# Fitting a minibinder to a proline-rich site on a primase/polymerase-like protein

Prolines, glycines and alanine offer a binder little side-chain bulk to grip, and charged neighbours make them harder to cover with a purely nonpolar surface. That was the problem posed by this site on a bifunctional DNA primase/polymerase-like protein from Actinomycetes.

Target sequence: MEGTPCERKASTMTLDQQVRPDQHTGPDPADAYYGGVFGWSVRRQGARLFLALENGLCAVTLPKLTSGPVRHHLSALGCEGPSLILPTQHGPRLAILAETDGELLLRGSLPADVTVLDSGALLPLPTGQQAPGLGPEWLTAPDPRHRWLPSVSAVLAGVRQRP

Starting minibinder, 73 residues: PEVLYFAEIAKNYWAVLFKWDFDGEILYSFVLFREENPGGEETTTYLEMFNDEDEKAFYARAQEVIERVRAAN

Here is the predicted structure of the unmutated complex.
């Protein structure tokens, strides 16, 4: 993609083809991807990006191994959204993004292996520059055509319906 | 997605153009943002975002925004 720069101003956008290795000291397209396209609250710390779970955005986390029925439940309701695989020392976990709906009582009766993250908690975001298995990865990637998220209640209903 | 364009189009103003390919269904996204303090704690302000399936209309609108920002700064 590194063609001769088009310096004409007439009918097409002039492409600046300065493609650099990711050694520049500026913003990264990943900031615009998550923060711009999806409107998420993003925090950058060096080469790492984090999603801040605030402003009604939260995540339901559970072991990836037992998450299939939850994802099936959400898919059957037509509201499956993004889900993030997080490597941990106890095996991979799945973080299902969701919107809060005032479900505090439901949180108090959750299985021990399920946690709801909110209140500005930070989730690491994939940037495409990580080796596989060394950082977060999308199981279900965010989709700019379908930016709706399930409610926390819908996710937790799926959690409680696990066999 | 594919990054079609990424540049600082004026001091602290950045434009990014993305191309999405969903099994032949093409979508283009434009993001204009301002980034202050690039060497420290990062503060990003998102100023304009739009999507379009029509490549010609997308590039025309993106160019319009970029030229407007350059003229104002």
């Amino acid at each position: 993609m590194e063609g001769t720069p088009c310096e004409r101003k007439a009918s097409t956008m002039t492409l600046d083809q300065q493609v650099r290795p990711d050694q520049h000291t500026g913003p990264d397209p990943a900031d615009a991807y998550y923060g711009g396209v999806f409107g998420w609250s993003v925090r950058r710390q060096g080469a790492r990006l984090f999603l801040a779970l605030e402003n009604g955005l939260c995540a339901v986390t559970l072991p990836k191994l037992t998450s299939g029925p939850v994802r099936h439940h959400l898919s059957a309701l037509g509201c499956e959204g993004p889900s993030l695989i997080l490597p941990t020392q106890h095996g991979p976990r799945l973080a299902i993004l969701a919107e809060t709906d005032g479900e505090l009582l439901l949180r108090g009766s959750l299985p021990a292996d399920v946690t709801v993250l909110d209140s500005g908690a930070l989730l690491p975001l994939p940037t495409g520059q990580q080796a596989p298995g060394l950082g977060p990865e999308w199981l279900t990637a965010p989709d700019p055509r379908h930016r709706w998220l399930p409610s926390v209640s819908a996710v937790l209903a799926g959690v409680r319906q696990r066999p | 997605p594919e990054v079609l364009y990424f540049a600082e189009i004026a001091k602290n103003y950045w434009a990014v153009l993305f191309k999405w390919d969903f099994d032949g269904e093409i979508l283009y996204s434009f993001v204009l943002f301002r980034e202050e303090n690039p060497g420290g704690e990062e503060t990003t302000t998102y100023l304009e975002m739009f999507n379009d399936e029509d490549e010609k209309a997308f590039y025309a609108r993106a160019q319009e925004v970029i030229e407007r920002v350059r003229a104002a700064n």

All structures and binding outcomes were predicted, and nothing was measured. Residues belong to the binder unless identified as the target's.

## 1. Y5I + I66M

Y5I + I66M left predicted binding about level with the starting design, which was retained. On strand 1, I5 lost the tyrosine's contacts with target M13 and L15, suggesting that they contributed little. Helix position 66 made no lasting contact with either side chain.

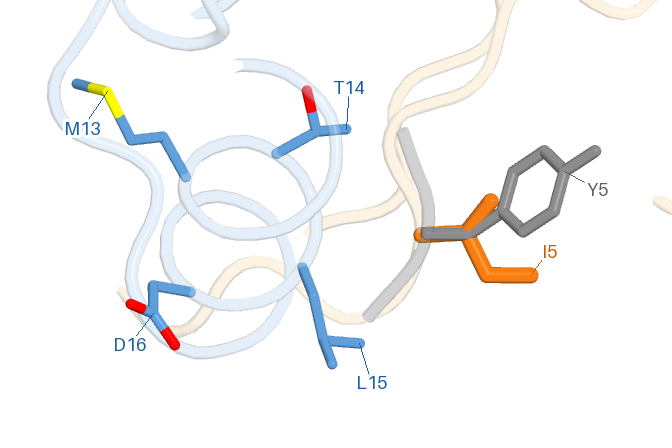
Y5I with target M13, T14, L15 and D16, showing the old side chain in gray, the new one in orange and target residues in blue. These views use one predicted model apiece and draw its polar contacts as dashes; the text counts only contacts that most of the models share.

## 2. S29F + E42L

The predicted affinity of S29F + E42L came out behind the best design so far. S29 on strand 3 had grazed target V37, and loop residue E42 had grazed target R44. The variant could not be placed reliably, so its contacts and each substitution's share of the loss were unclear.

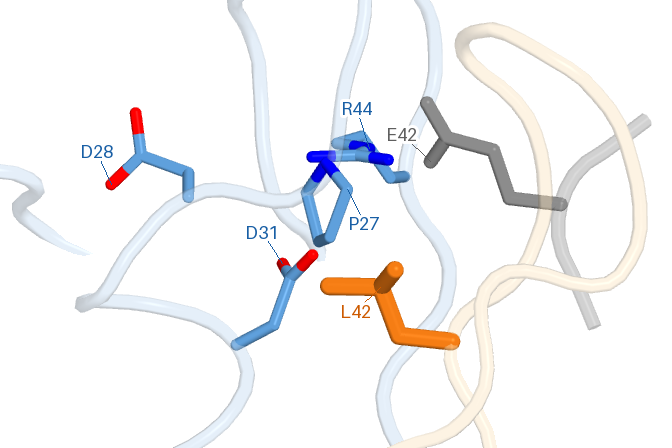
E42L, overlaid on the earlier pose, with target P27, D28, D31 and R44.

## 3. E25K

With E25K, the binder was expected to bind much as before. Reversing this strand 3 charge removed a salt bridge to target R145. Another appeared between binder R70 and target D16 and may have compensated. E25 was retained.

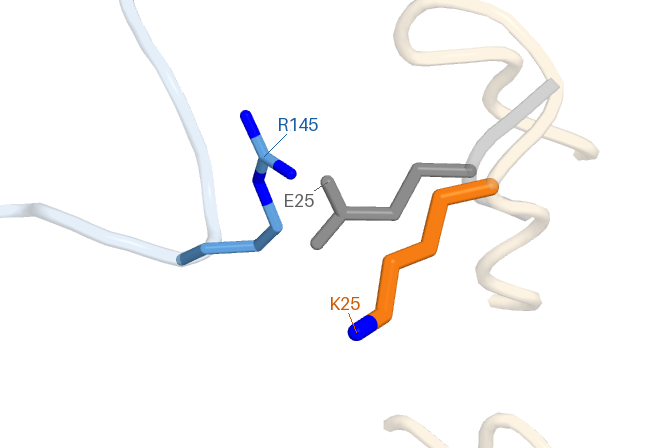
E25K with target R145.

## 4. E35D

E35D moved predicted binding in neither direction and was not kept. The shorter acid on strand 3 still lay against target P27. It also sat near the like charge of target D31, at no apparent net cost.

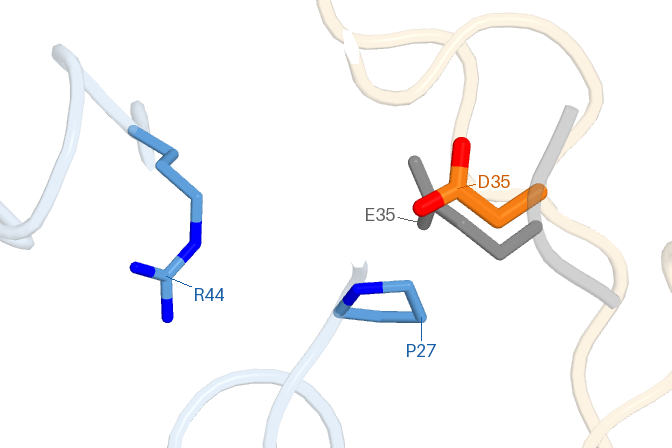
E35D with target P27 and R44.

## 5. E35Y + M49V

The modelled affinity of E35Y + M49V came out far ahead, making this the best design so far. In a shifted pose, Y35 covered target G26 as well as P27, a surface suited to a flat ring. On strand 4, M49 had only brushed target G36, V37 and R147, whereas the compact V49 settled against target G36. Either substitution, or both, could explain the gain.

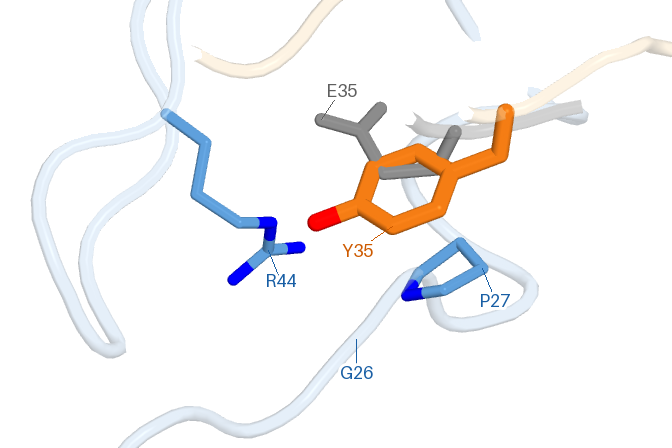
E35Y with target G26, P27 and R44.

## 6. F22L + Q63R

With F22L + Q63R, the binder was predicted to hold about as well as before, and neither was kept. On strand 2, L22 preserved the ring's contacts with target P144 and R145 but lost target D143, so a smaller hydrophobic group seemed adequate. Helix position 63 remained unengaged.

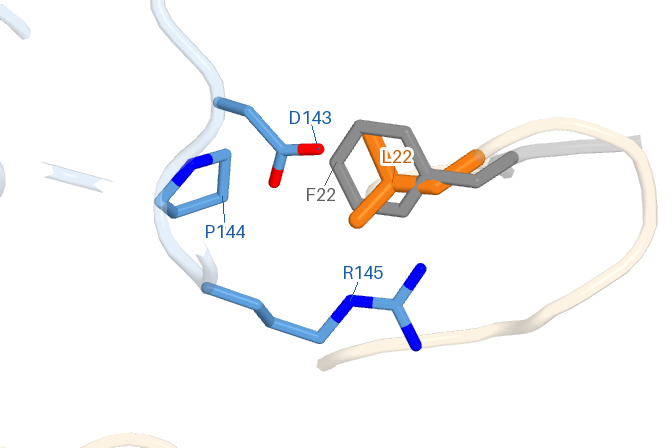
F22L with target D143, P144 and R145, the old binder overlaid on the new pose.

## 7. Q63N

Q63N had no clear effect on computed binding and was dropped. Q63 had lacked a steady partner, while N63 hydrogen-bonded to the backbone of target C6 in an altered pose. Such a bond may merely replace one with water.

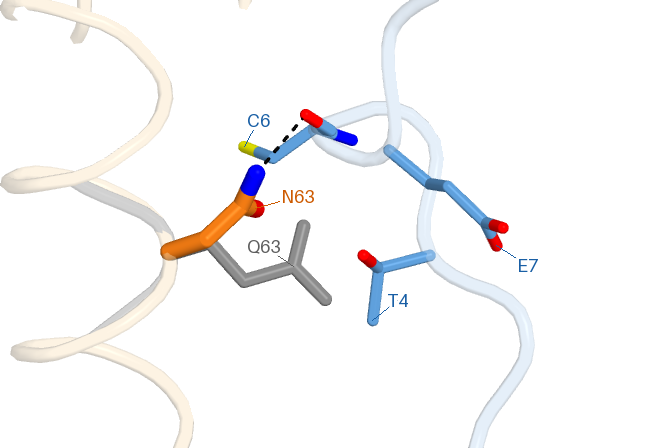
Q63N with target T4, C6 and E7, the old binder overlaid on the new pose.

## 8. L4A + R70K

In predicted affinity, L4A + R70K came out even with the best design so far, which stood. Neither strand 1 position 4 nor helix position 70 touched the target consistently, before or after.

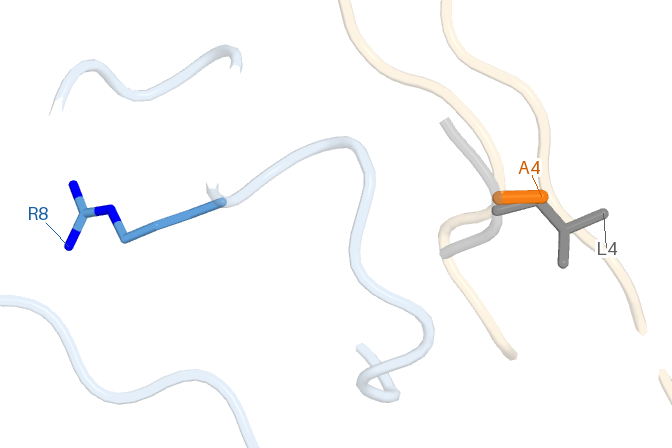
L4A with target R8.

## 9. Y35E + E42P

With Y35E + E42P, the binder was expected to bind less tightly, and the pair was discarded. E35 kept target P27 but lost target G26 and put a negative charge near target D31. P42 gave up faint contacts with target H24 and R44. Losing the ring plausibly mattered, although proline could also have distorted the loop.

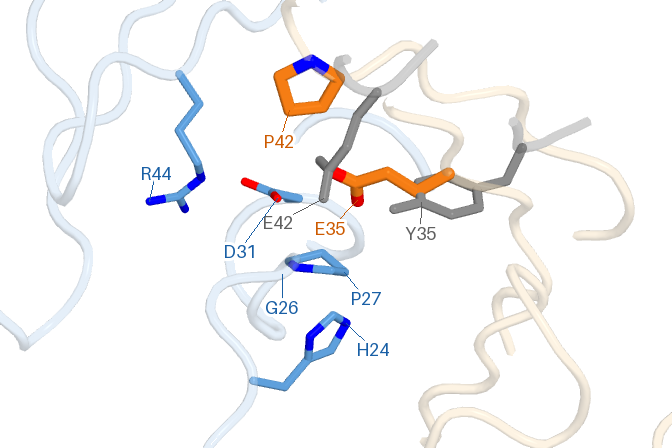
Y35E + E42P with target H24, G26, P27, D31 and R44.

## 10. Y46F

Y46F moved predicted binding upward and was carried forward. On strand 4, Y46 had rested on target G35 and G36 and hydrogen-bonded to the backbone of target D31. F46 lost that bond but lay against target D31, A32, G35 and G36. Broader nonpolar contact may have outweighed the hydroxyl in this setting.

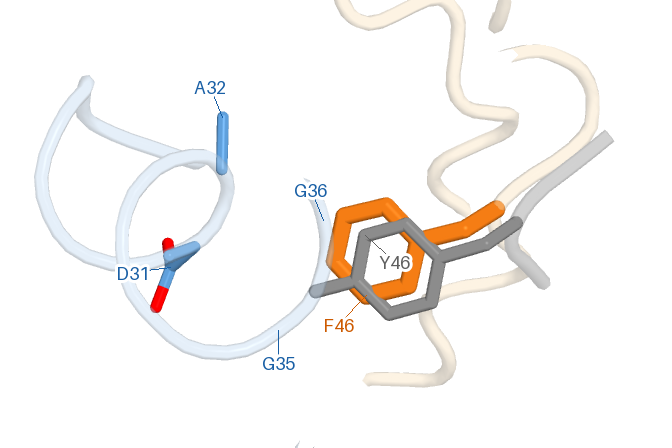
Y46F with target D31, A32, G35 and G36.

## 11. E8D + V31L

The computed affinity of E8D + V31L fell far behind the best design so far. E8 on strand 1 had no stable contact, while V31 on strand 3 had sat against target A32 and G36. No dependable pose emerged for the variant. Leucine may have crowded a close fit, but it was not tested alone.

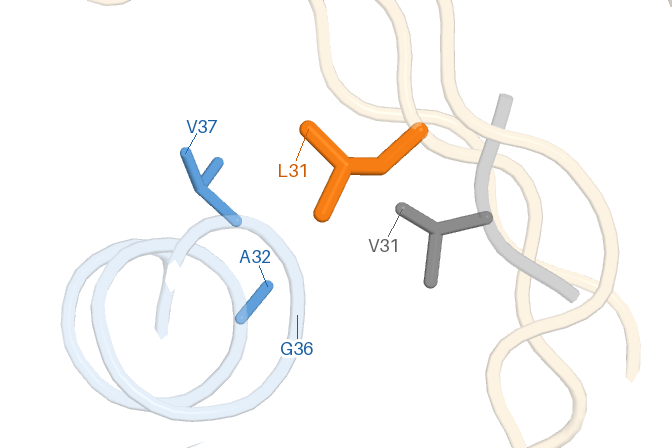
V31L with target A32, G36 and V37.

## 12. S29W

With S29W, the binder was predicted to bind more weakly, so serine stayed. Where S29 had skimmed target V37, W29 engaged target V37 and P144. However, binder W20 lost target F38 and binder F22 lost target D143, suggesting that the large ring disturbed its neighbours.

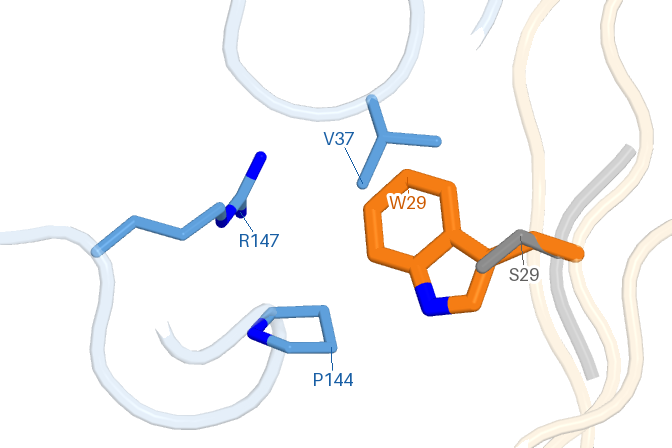
S29W with target V37, P144 and R147.

## 13. W20D

W20D raised predicted binding and entered the best design so far. On strand 2, W20 had touched target Y33, F38 and P144. D20 kept only target Y33, but added a hydrogen bond to it. As the pose shifted, L27 gained target R145, V16 loosened from target A32 and F46 lost target D31. A small polar group may have let the sheet sit more favorably.

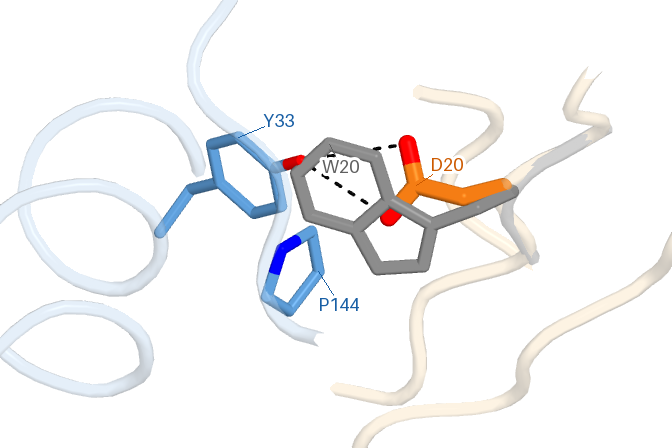
W20D with target Y33 and P144, the old binder overlaid on the new pose.

## 14. E25Q + N51D

The modelled affinity of E25Q + N51D came out even, and the pair was set aside. Position 25 exchanged its salt bridge to target R145 for a hydrogen bond. On strand 4, position 51 went from grazing target P144 to a salt bridge with target R147, possibly balancing that exchange.

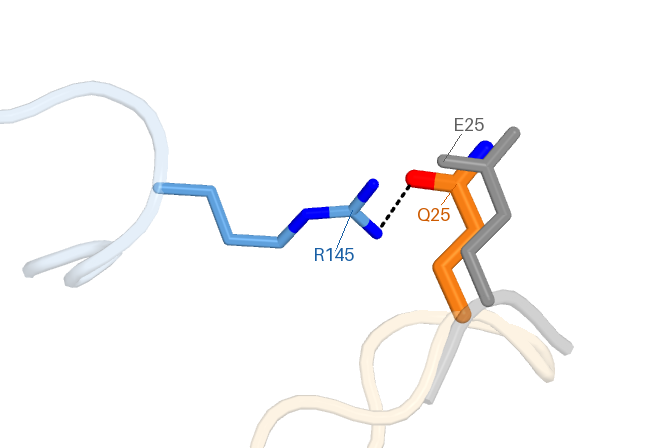
E25Q with target R145.

## 15. L27K

With L27K, expected binding stayed much the same, and leucine was retained. On strand 3, L27 had leaned on target P144 and R145. K27 left the proline and formed a salt bridge with target D143, while binder E25 and F22 lost their hold on target R145. Gains and losses apparently cancelled.

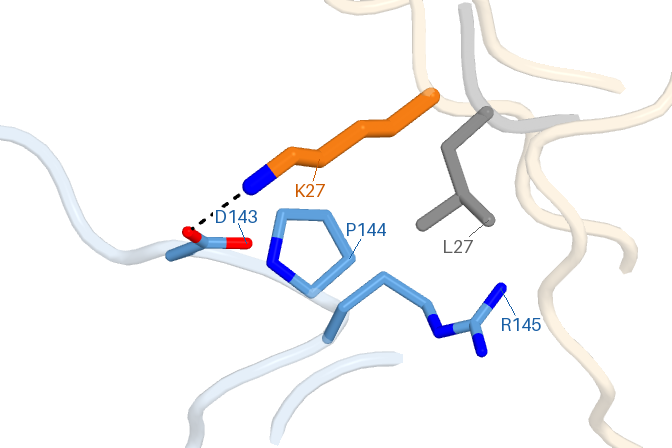
L27K with target D143, P144 and R145.

## 16. Y35S + F46Y

Y35S + F46Y left predicted binding about unchanged and was not adopted. S35 lost target G26 and scarcely reached target P27, while Y46 restored the hydrogen bond to the backbone of target D31. Variants 5 and 10 would have suggested a loss. The contacts did not explain its absence, though the pose had shifted.

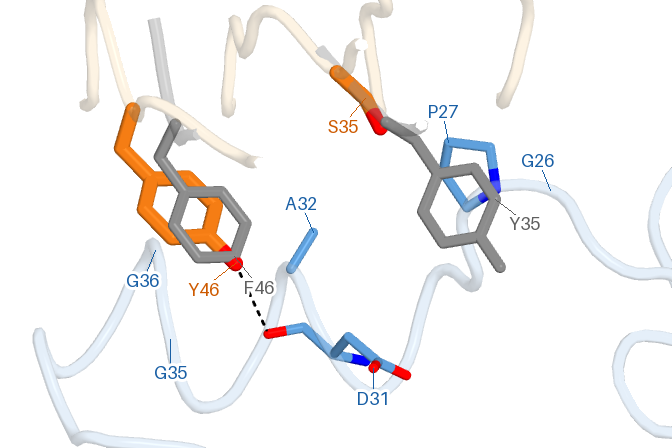
Y35S + F46Y with target G26, P27, D31, A32, G35 and G36.

## 17. F6Y + S29H

The predicted affinity of F6Y + S29H came out behind, and both were dropped. On strand 1, Y6 lost target D28 but gained target V19, P21 and a hydrogen bond to the backbone of target P27. H29 reached target P144 in addition to V37. The extra contacts did not explain the decline, but it matched the other variants with a ring at position 29.

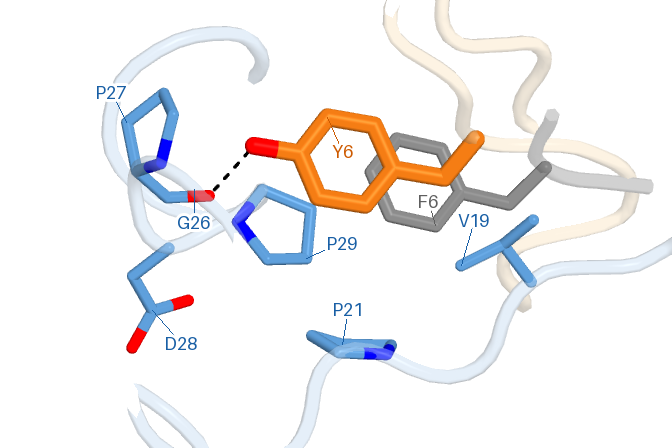
F6Y with target V19, P21, G26, P27, D28 and P29.

## 18. L4F

With L4F, the binder was predicted to bind about as before, so L4 stayed. The pose moved, but neither side chain found a steady partner on the target.

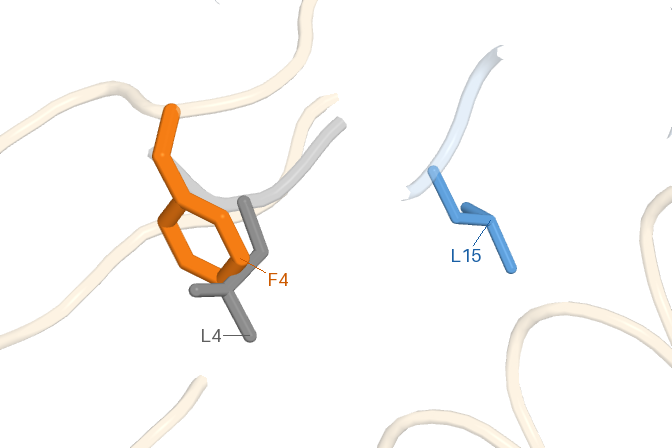
L4F with target L15.

## 19. V16A + D20N

V16A + D20N moved computed binding upward, and both were kept. On strand 2, V16 had brushed target P29 and A32, and A16 brushed only the latter. N20 preserved the hydrogen bond to target Y33 without a charge. In the shifted pose, F22 traded target R145 for P142, N51 settled against target P144, and E53 formed a salt bridge with target R145. This reseating may explain the gain, which could not be assigned to either substitution.

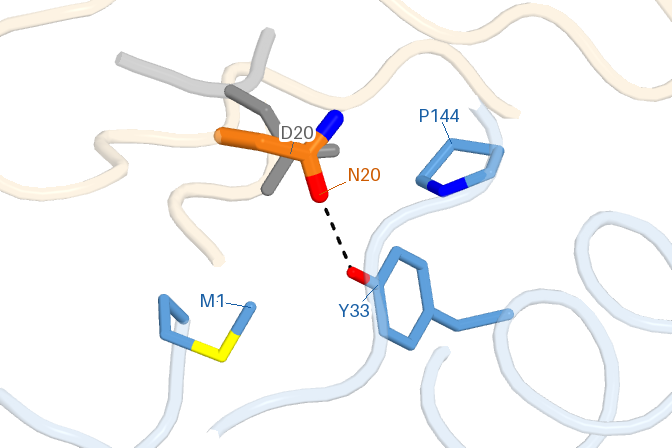
D20N with target M1, Y33 and P144.

## The final design

Variant 19 was the best overall. It carried V16A + W20N + E35Y + Y46F + M49V relative to the start and was predicted to bind far better, with a confidently modelled interface.

Final sequence: PEVLYFAEIAKNYWAALFKNDFDGEILYSFVLFRYENPGGEETTTFLEVFNDEDEKAFYARAQEVIERVRAAN

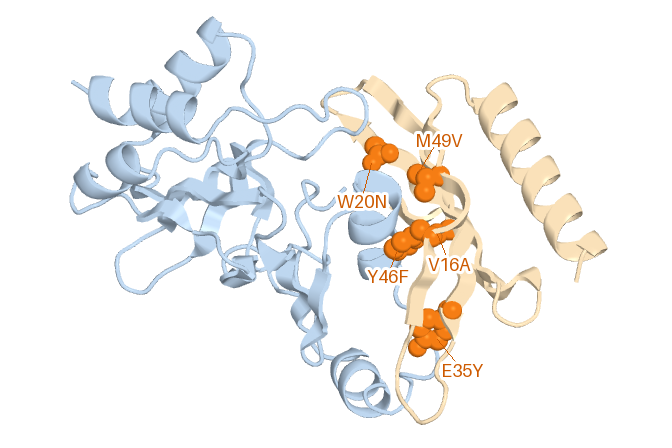
The final complex, with the target in pale blue, the binder in pale orange and side chains that differ from the start as orange spheres.

## What this target wants from a binder

The predictions favored a sheet that laid aromatic rings over the target's prolines and small residues. Binder F6, W14, F33 and Y35 gathered around target P27, while F18 covered target P29, A32, Y33 and V37. Binder V31, F46 and V49 met target G36. The preference for Y35 and F46 seemed to depend on context, since serine and tyrosine together later did about as well.

At position 20, the models favored a small polar partner for target Y33 over tryptophan. Binder F22, E25, L27, N51 and E53 held the target loop from P142 to R145 through nonpolar contacts and salt bridges, a region that tolerated several exchanges.

The predictions argued against rings at position 29 and, less certainly, against a larger side chain at 31 or an acid at 35 near target D31. Overall they favored a close fit, and extra contacts or hydrogen bonds alone were no guarantee of better predicted binding.